# Varying a nanobody against a Coprobacter PepSY-like protein

The target is a putative PepSY-like beta-lactamase inhibitor from Coprobacter. The site considered here lies mostly on its beta strands and neighbouring loops, with a helical segment at one edge. It is a polar surface, rich in glutamates with lysines scattered among them.

Target sequence: MKKMMMLMVFLASAVLAFSATKGSEKPIPFEKLPKMAQEFIHTHFKGVKVVKCEVESPWTQFDVRMANGYELEFDRAGNWTEIQKEKGGISSSILGVLPQRSYSYLQSNYSGVSVEKIERQKKGFKVSLNTQPEETEIHFSKDGRFLSKKVD

The binder is a nanobody, a single antibody domain with three binding loops called CDR1, CDR2 and CDR3.

Starting binder sequence: EVQLLESGGGLVQPGGSLRLSCAASGFIFQNFRMSWVRQAPGKGPEWVSGIKYDGGNKYYADSVKGRFTISRDNSKNTLYLQMNSLRAEDTAVYYCARGGPMDKKKLRIYRGQGTLVTVSS

In silico complex, binder last:
Amino acid sequence: MKKMMMLMVFLASAVLAFSATKGSEKPIPFEKLPKMAQEFIHTHFKGVKVVKCEVESPWTQFDVRMANGYELEFDRAGNWTEIQKEKGGISSSILGVLPQRSYSYLQSNYSGVSVEKIERQKKGFKVSLNTQPEETEIHFSKDGRFLSKKVD
Amino acid sequence: EVQLLESGGGLVQPGGSLRLSCAASGFIFQNFRMSWVRQAPGKGPEWVSGIKYDGGNKYYADSVKGRFTISRDNSKNTLYLQMNSLRAEDTAVYYCARGGPMDKKKLRIYRGQGTLVTVSS
Repeated sequence: MKKMMMLMVFLASAVLAFSATKGSEKPIPFEKLPKMAQEFIHTHFKGVKVVKCEVESPWTQFDVRMANGYELEFDRAGNWTEIQKEKGGISSSILGVLPQRSYSYLQSNYSGVSVEKIERQKKGFKVSLNTQPEETEIHFSKDGRFLSKKVD
Repeated sequence: EVQLLESGGGLVQPGGSLRLSCAASGFIFQNFRMSWVRQAPGKGPEWVSGIKYDGGNKYYADSVKGRFTISRDNSKNTLYLQMNSLRAEDTAVYYCARGGPMDKKKLRIYRGQGTLVTVSS
């Protein structure tokens, strides 16, 4: 009796709390992406199908999933803000979107290590590397200078 | 559409075991790392365990190391969590999620409805 009553209360509380934290993504057609995001995809993903496009309320972030396993985020202006590819990592050609200094740093210090995510931030860029046993994050300035490293 | 469906939760005594399963569809399962996230009553979500796409790299929160084992079967699009030596503090709703521990936004977006695990004497 007490255990069943506690279980019912727990279920209701947990469901409401976790559901409230889920984002408000809405599917949109590709043509509703900002034009710069469409051009980015056409430039870097020729011949690759777009699986899904979504927008976060209130039209501040656009999420795109590609058939080859890339996941992309763009801001309202259509600038990339995140590029992620887990299996195989982000290609060297797409890593060219980073400042040359950052790309050179990665080549010099992490040769042979997959880059799984790059993020544009207010202070610069964050790059996530598939190191072992824990992953490594590198923080770069806006002009591409190494700022810090975090191992998680 | 990414769909994740958890099962295997239930009521179990301290020291007991449960095996959670998660059926995945709507994406190429073998291309993505997967995680288990739990949420206890009145607490925020806690990442529990993760596994990379090929099943070779497995990682765990300190609170569950040595007691929980994550695994996946890419031929069946299924993620598993074997939970042994369960404790009262393991009581939570357990969510299957697509993403790693650093991908907190993706763990919120690409997750199932959860399965309840209650550990009580």

Numbering is sequential along each chain and follows no antibody scheme. Each design makes one replacement in the parent sequence, meaning the best sequence so far, and is compared with it. All structures and binding effects here are computed, and only experiments could confirm them.

## 1. R33Y

Replacing binder R33 in CDR1 with tyrosine gives a predicted loss. The arginine forms salt bridges, close pairings of opposite charges, with target E86, E116 and E135, and its backbone hydrogen bonds to E86. With tyrosine, the binder cannot be placed reliably on the target. A neutral ring is probably a poor substitute for a positive charge among these carboxylates, and R33 stays.

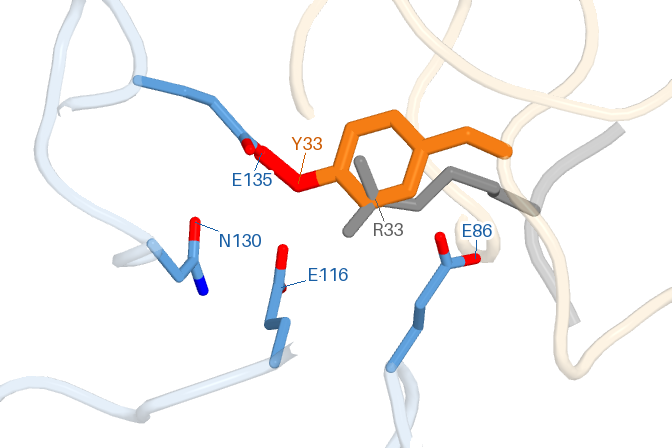
R33Y is shown with the old side chain in gray, the new one in orange, and target E86, E116, N130 and E135 in blue. Each close-up shows one of several predicted models, with close polar atoms joined by dashes; some don't hold up in repeat predictions, and the text doesn't count them.

## 2. Y59R

With Y59R in CDR2, the nanobody is predicted to bind better. The tyrosine only grazes target E135, whereas the arginine rests against target E134 and hydrogen bonds to the backbone of target D152. A long, positive hydrogen bond donor plausibly suits this acidic edge.

The binder also shifts. Its K52 and N57 gain hydrogen bonds to the target backbone at T131 and P133, respectively, while N57 loses its bond to target Q132 and some framework packing against target F10 and F18 disappears. The benefit may therefore reflect the whole rearrangement. This design becomes the parent sequence.

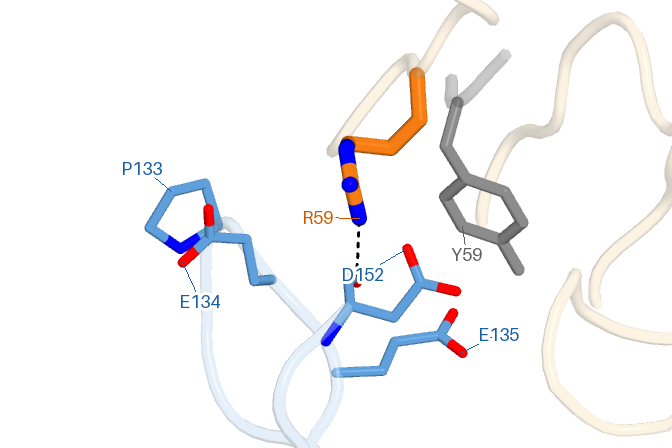
Y59R is shown beside target P133, E134, E135 and D152.

## 3. R59N

At the same binder position, R59N brings a large predicted loss. The arginine reaches target E134 and the backbone of D152, but the asparagine design has no dependable binding arrangement. Asparagine can also donate hydrogen bonds, so polarity alone seems insufficient without arginine's length or charge. The parent sequence keeps R59.

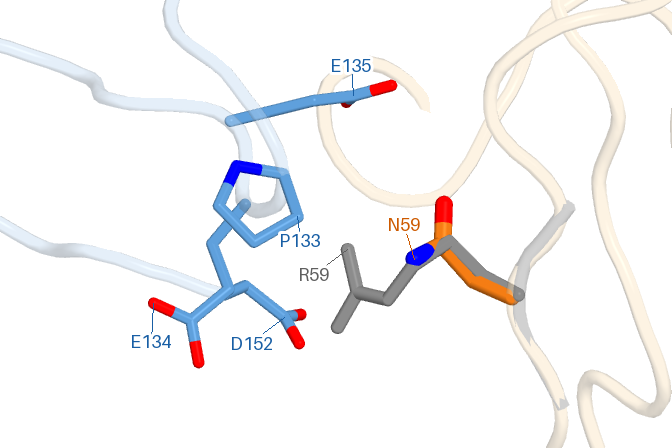
R59N is laid onto the parent's pose near target P133, E134, E135 and D152.

## 4. P101Y

In CDR3, P101Y yields a predicted gain. The proline lies against target E135, while the tyrosine hydrogen bonds to E135 through its backbone and packs against target D152. Binder M102 gains its own backbone bond to E135, and binder R59 now touches target P133.

Proline restricts the backbone and lacks an amide hydrogen, so replacing it may let the loop align with the target strand, with the new side chain helping to hold it there. P101Y is carried forward alongside Y59R.

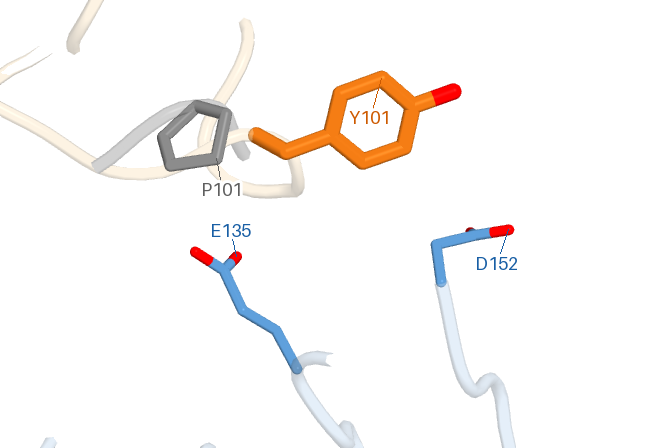
P101Y appears with target E135 and D152.

## 5. Y110G

The design with Y110G, at the end of CDR3, is predicted to bind far worse. The tyrosine makes only glancing contact with target K22, yet without it no convincing complex emerges. That contact does not explain so large an effect. The ring may support the binder's own loop, which a flexible glycine would do poorly. Y110 is retained.

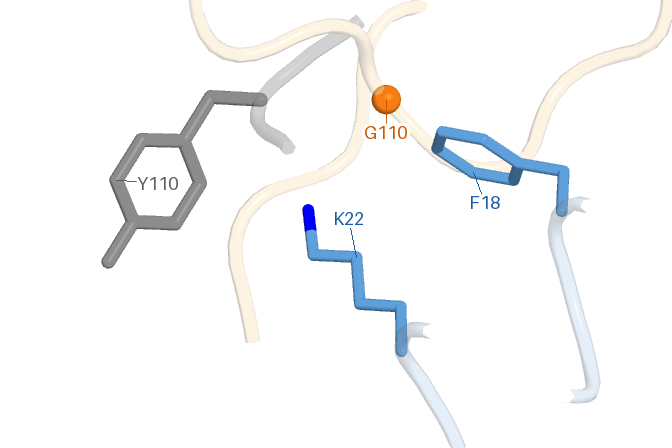
Y110G is overlaid on the parent's pose, with target F18 and K22 drawn.

## 6. Y101F

Y101F removes just a hydroxyl group from the binder, and the result is a large predicted loss. Phenylalanine still lies against target D152, but the backbone bonds from binder positions 101 and 102 to target E135 are gone. Binder N57 and R59 also lose their packing against target Q132 and P133, respectively.

An aromatic ring alone is apparently not enough. The lost bonds belong to the backbone, so the hydroxyl presumably acts indirectly, perhaps by influencing how the loop sits. Y101 stays.

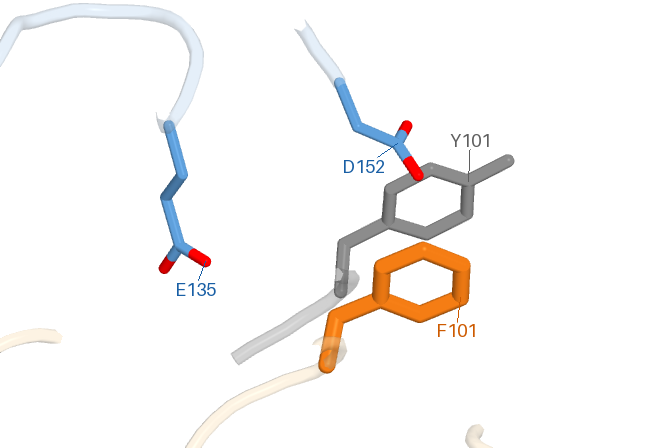
Y101F is shown next to target E135 and D152.

## 7. I109V

Shortening binder I109 in CDR3 to valine leaves predicted binding about the same. Isoleucine only brushes target K22, and valine has no persistent contact with the target. Both are branched and hydrophobic, so the extra carbon seems to contribute little. The parent sequence is unchanged.

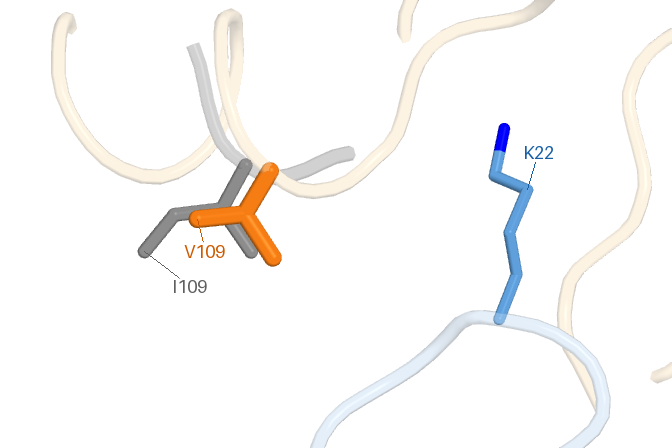
I109V is shown with target K22.

## 8. N31D

The CDR1 replacement N31D produces a predicted loss. Both side chains pack against target K87, and aspartate adds a salt bridge to it. However, the binder moves. Its D103 gains a hydrogen bond to target Q84 and its K105 engages target Q61 and E73, while binder N57 and R59 lose packing against target Q132 and P133. The backbone bond from binder M102 to target E135 also goes.

The new contacts apparently fail to repay those lost, which shows why a salt bridge must be judged with the rest of the interface. N31 is kept.

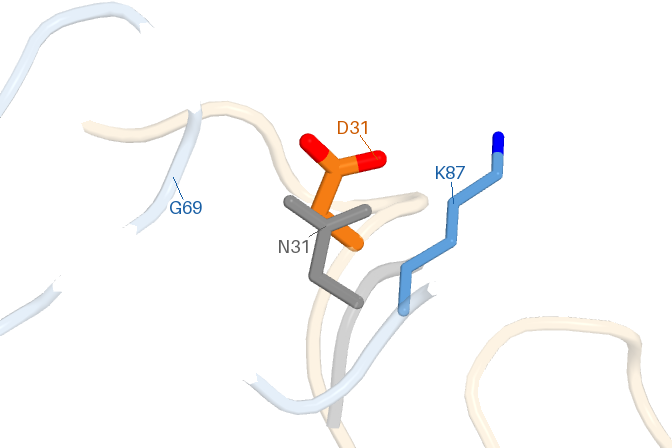
N31D appears beside target G69 and K87.

## 9. R108V

A large predicted loss follows from R108V in CDR3. In the parent, the arginine scarcely reaches target F18, and with valine the binder's placement becomes uncertain. Direct contacts do not account for this. The arginine might favor the loop's shape or supply longer-range attraction to an acidic surface, and it remains in the parent sequence.

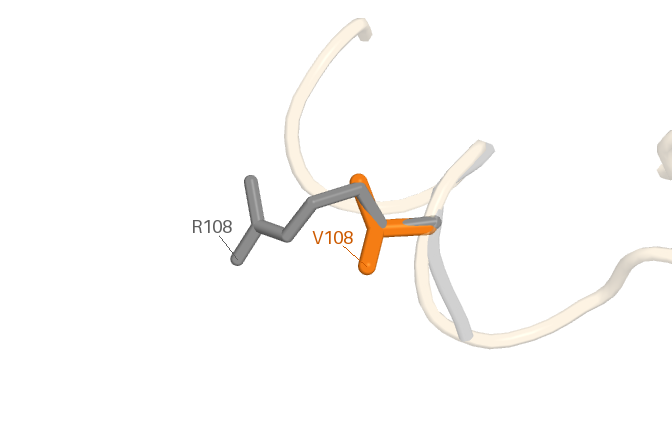
R108V is laid onto the parent's pose, with no target residue close enough to draw.

## 10. Y101G

With Y101G, the nanobody is predicted to bind far worse. Tyrosine offers packing against target D152 and a backbone bond to target E135, whereas the glycine design finds no reliable fit. Glycine has the backbone groups for that bond, but its flexibility probably makes them harder to hold in place. Tyrosine is favored over proline, phenylalanine and glycine here, and is retained.

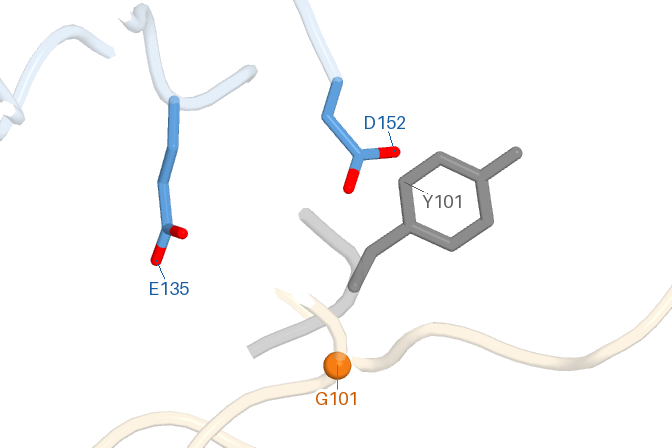
Y101G is shown with target E135 and D152.

## 11. M102L

Next door in CDR3, M102L gives a predicted loss. Leucine touches the same target residues as methionine, namely E135, T136, E137, K150 and D152, but the backbone bond to E135 is lost. Added packing by binder R33 on target E135 and binder Y53 on target E86 does not appear to compensate. Unbranched methionine may fit this surface while leaving the backbone better aligned. M102 stays.

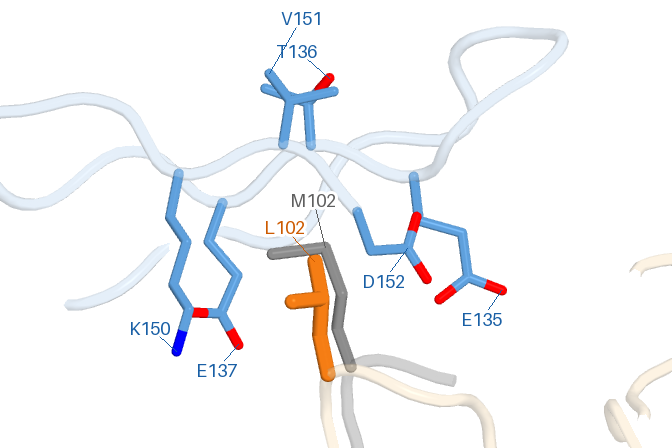
M102L is shown among target E135, T136, E137, K150, V151 and D152.

## 12. R59F

Back in CDR2, R59F leads to a large predicted loss. Arginine lies along target P133 and E134 and hydrogen bonds to the backbone of D152. Phenylalanine's side chain cannot make that bond, and the modelled complex is unreliable. Since tyrosine and asparagine also fare worse than arginine, the position seems to favor reach combined with positive charge. R59 is kept.

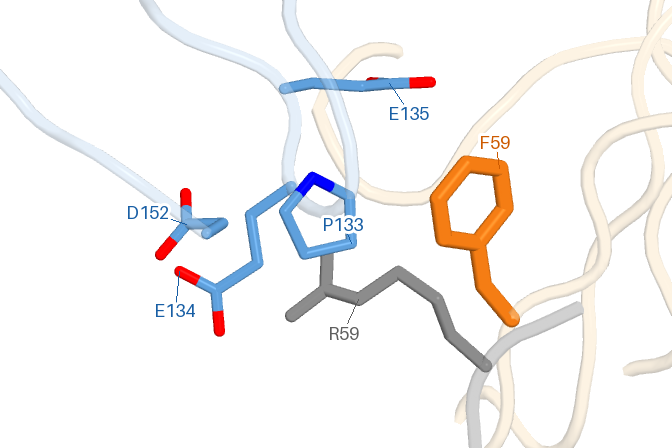
R59F appears near target P133, E134, E135 and D152.

## 13. G100R

The CDR3 replacement G100R brings a large predicted gain. Glycine hardly meets target E135, whereas arginine forms salt bridges with target E116 and E135, packs against S128 and E135, and hydrogen bonds to the backbone of L129. Elsewhere, binder N31 gains a backbone-to-backbone bond with target K87, and binder Y53 gains packing against target E86 and a hydrogen bond to E116.

The arginine probably fills unused space while adding positive charge at the acidic cluster that binder R33 also engages. G100R joins Y59R and P101Y in the parent sequence.

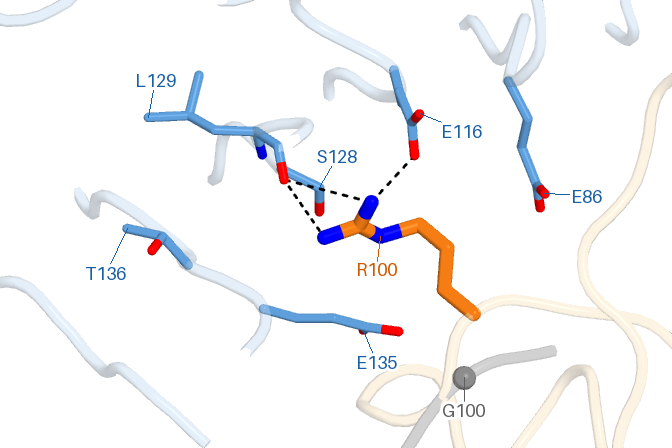
G100R is shown with target E86, E116, S128, L129, E135 and T136.

## 14. I109D

The design carrying I109D is predicted to bind far worse. Isoleucine lightly touches target T21 and K22, and aspartate makes no lasting target contact. The binder shifts, and its R33 loses the salt bridge to target E135.

Because valine is tolerated in design 7, hydrophobic character here may support CDR3, or an added negative charge may be unwelcome near this acidic target. Either effect would be indirect. I109 stays.

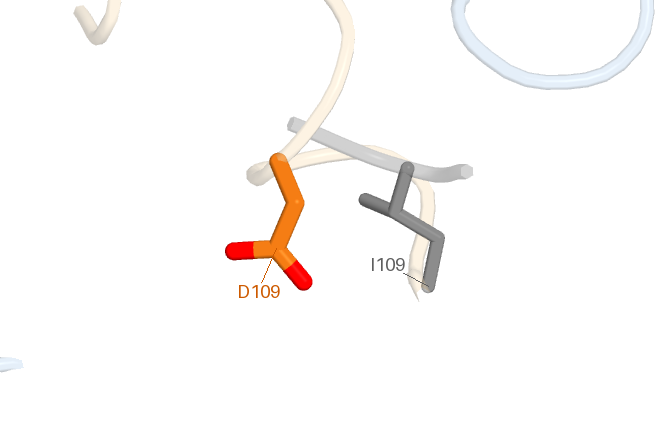
I109D is shown with the old binder laid onto the new pose and no target residue near enough to draw.

## 15. K52E

Reversing a CDR2 charge with K52E causes a large predicted loss. Lysine hydrogen bonds to target N130 and Q132, while glutamate keeps only the bond to Q132. In the shifted complex, binder N57 bonds to target Q132 and binder R59 pairs with target E135. Binder R33, however, loses its salt bridge to E135, and binder N31 and Y53 lose hydrogen bonds to target K87 and N130, respectively.

A carboxylate cannot donate hydrogen bonds as lysine does, and the acidic site may also repel it. K52 is retained.

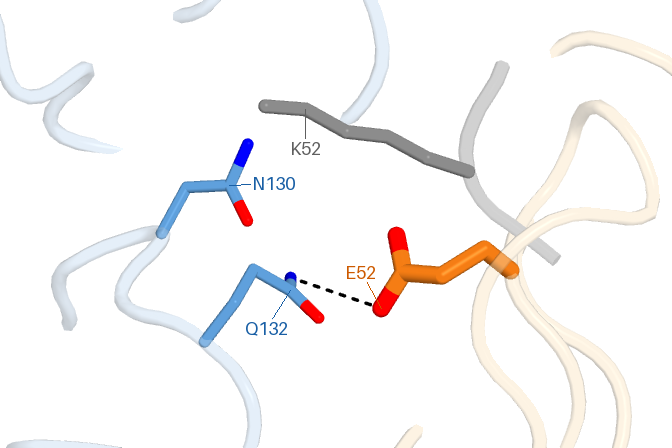
K52E appears beside target N130 and Q132.

## 16. Y53K

Y53K, also in CDR2, results in a large predicted loss. The tyrosine rests against target E86 and K87 and hydrogen bonds to E116 and N130, while the lysine design cannot be positioned with confidence. Positive charge near glutamates is apparently not sufficient, perhaps because lysine lacks the flat packing surface and would sit near target K87. Y53 stays.

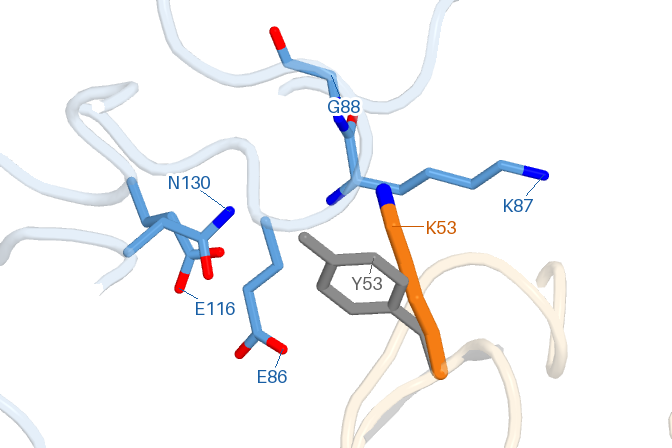
Y53K is laid onto the parent's pose near target E86, K87, G88, E116 and N130.

## 17. Y53N

With Y53N, the nanobody is predicted to bind far worse. No trustworthy arrangement replaces the one in which tyrosine contacts target E86, K87, E116 and N130. Asparagine can hydrogen bond but is probably too short to span these partners. Together with the lysine result, this suggests a need for a rigid ring with a polar tip. The parent sequence is unchanged.

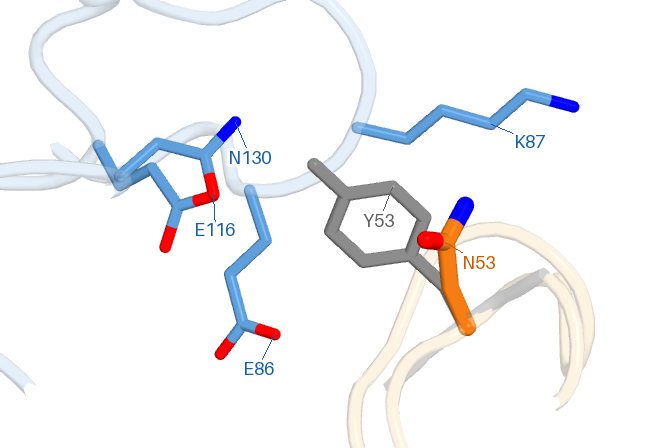
Y53N is overlaid on the parent's pose with target E86, K87, E116 and N130.

## The best design in the series

Design 13, which combines Y59R, G100R and P101Y, ranks highest. It is predicted to bind far better than the starting sequence, and its interface is modelled with confidence.

Final binder sequence: EVQLLESGGGLVQPGGSLRLSCAASGFIFQNFRMSWVRQAPGKGPEWVSGIKYDGGNKRYADSVKGRFTISRDNSKNTLYLQMNSLRAEDTAVYYCARGRYMDKKKLRIYRGQGTLVTVSS

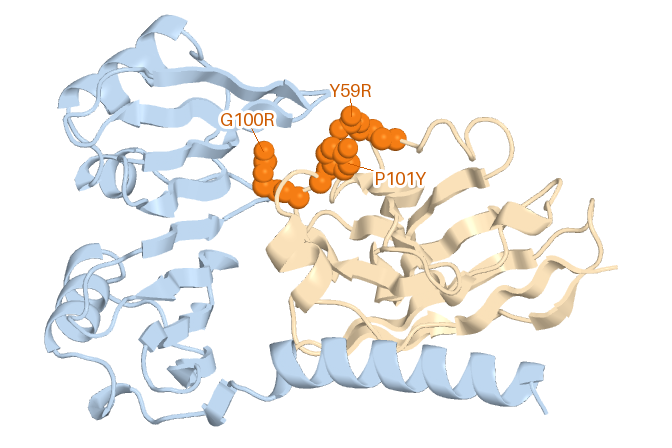
The whole final complex shows the target in pale blue, the binder in pale orange, and the side chains changed by Y59R, G100R and P101Y as orange spheres.

## What this target wants from a binder

The predictions favor long, positive side chains that reach the target's acidic groups. Binder R33 and R100 engage the cluster of target E86, E116 and E135, while binder R59 reaches target E134 and the backbone of D152. Binder R98, D103 and K106 add salt bridges in the final model, although no replacement tests them.

The predictions also favor particular shapes. Tyrosine at binder position 101 and methionine at 102 support backbone bonds to target E135, and even close relatives fare worse. In CDR2, the preferred residues are a hydrogen bond donating lysine at 52 and a tyrosine at 53 that both packs and hydrogen bonds.

The changes to avoid, on these predictions, are acidic residues at binder positions 31, 52 and 109, glycine at 101 or 110, and trading the ring at 53 for charge alone. Binder R108, Y110 and a branched hydrophobic residue at 109 are best preserved, even though they make little direct contact with the target.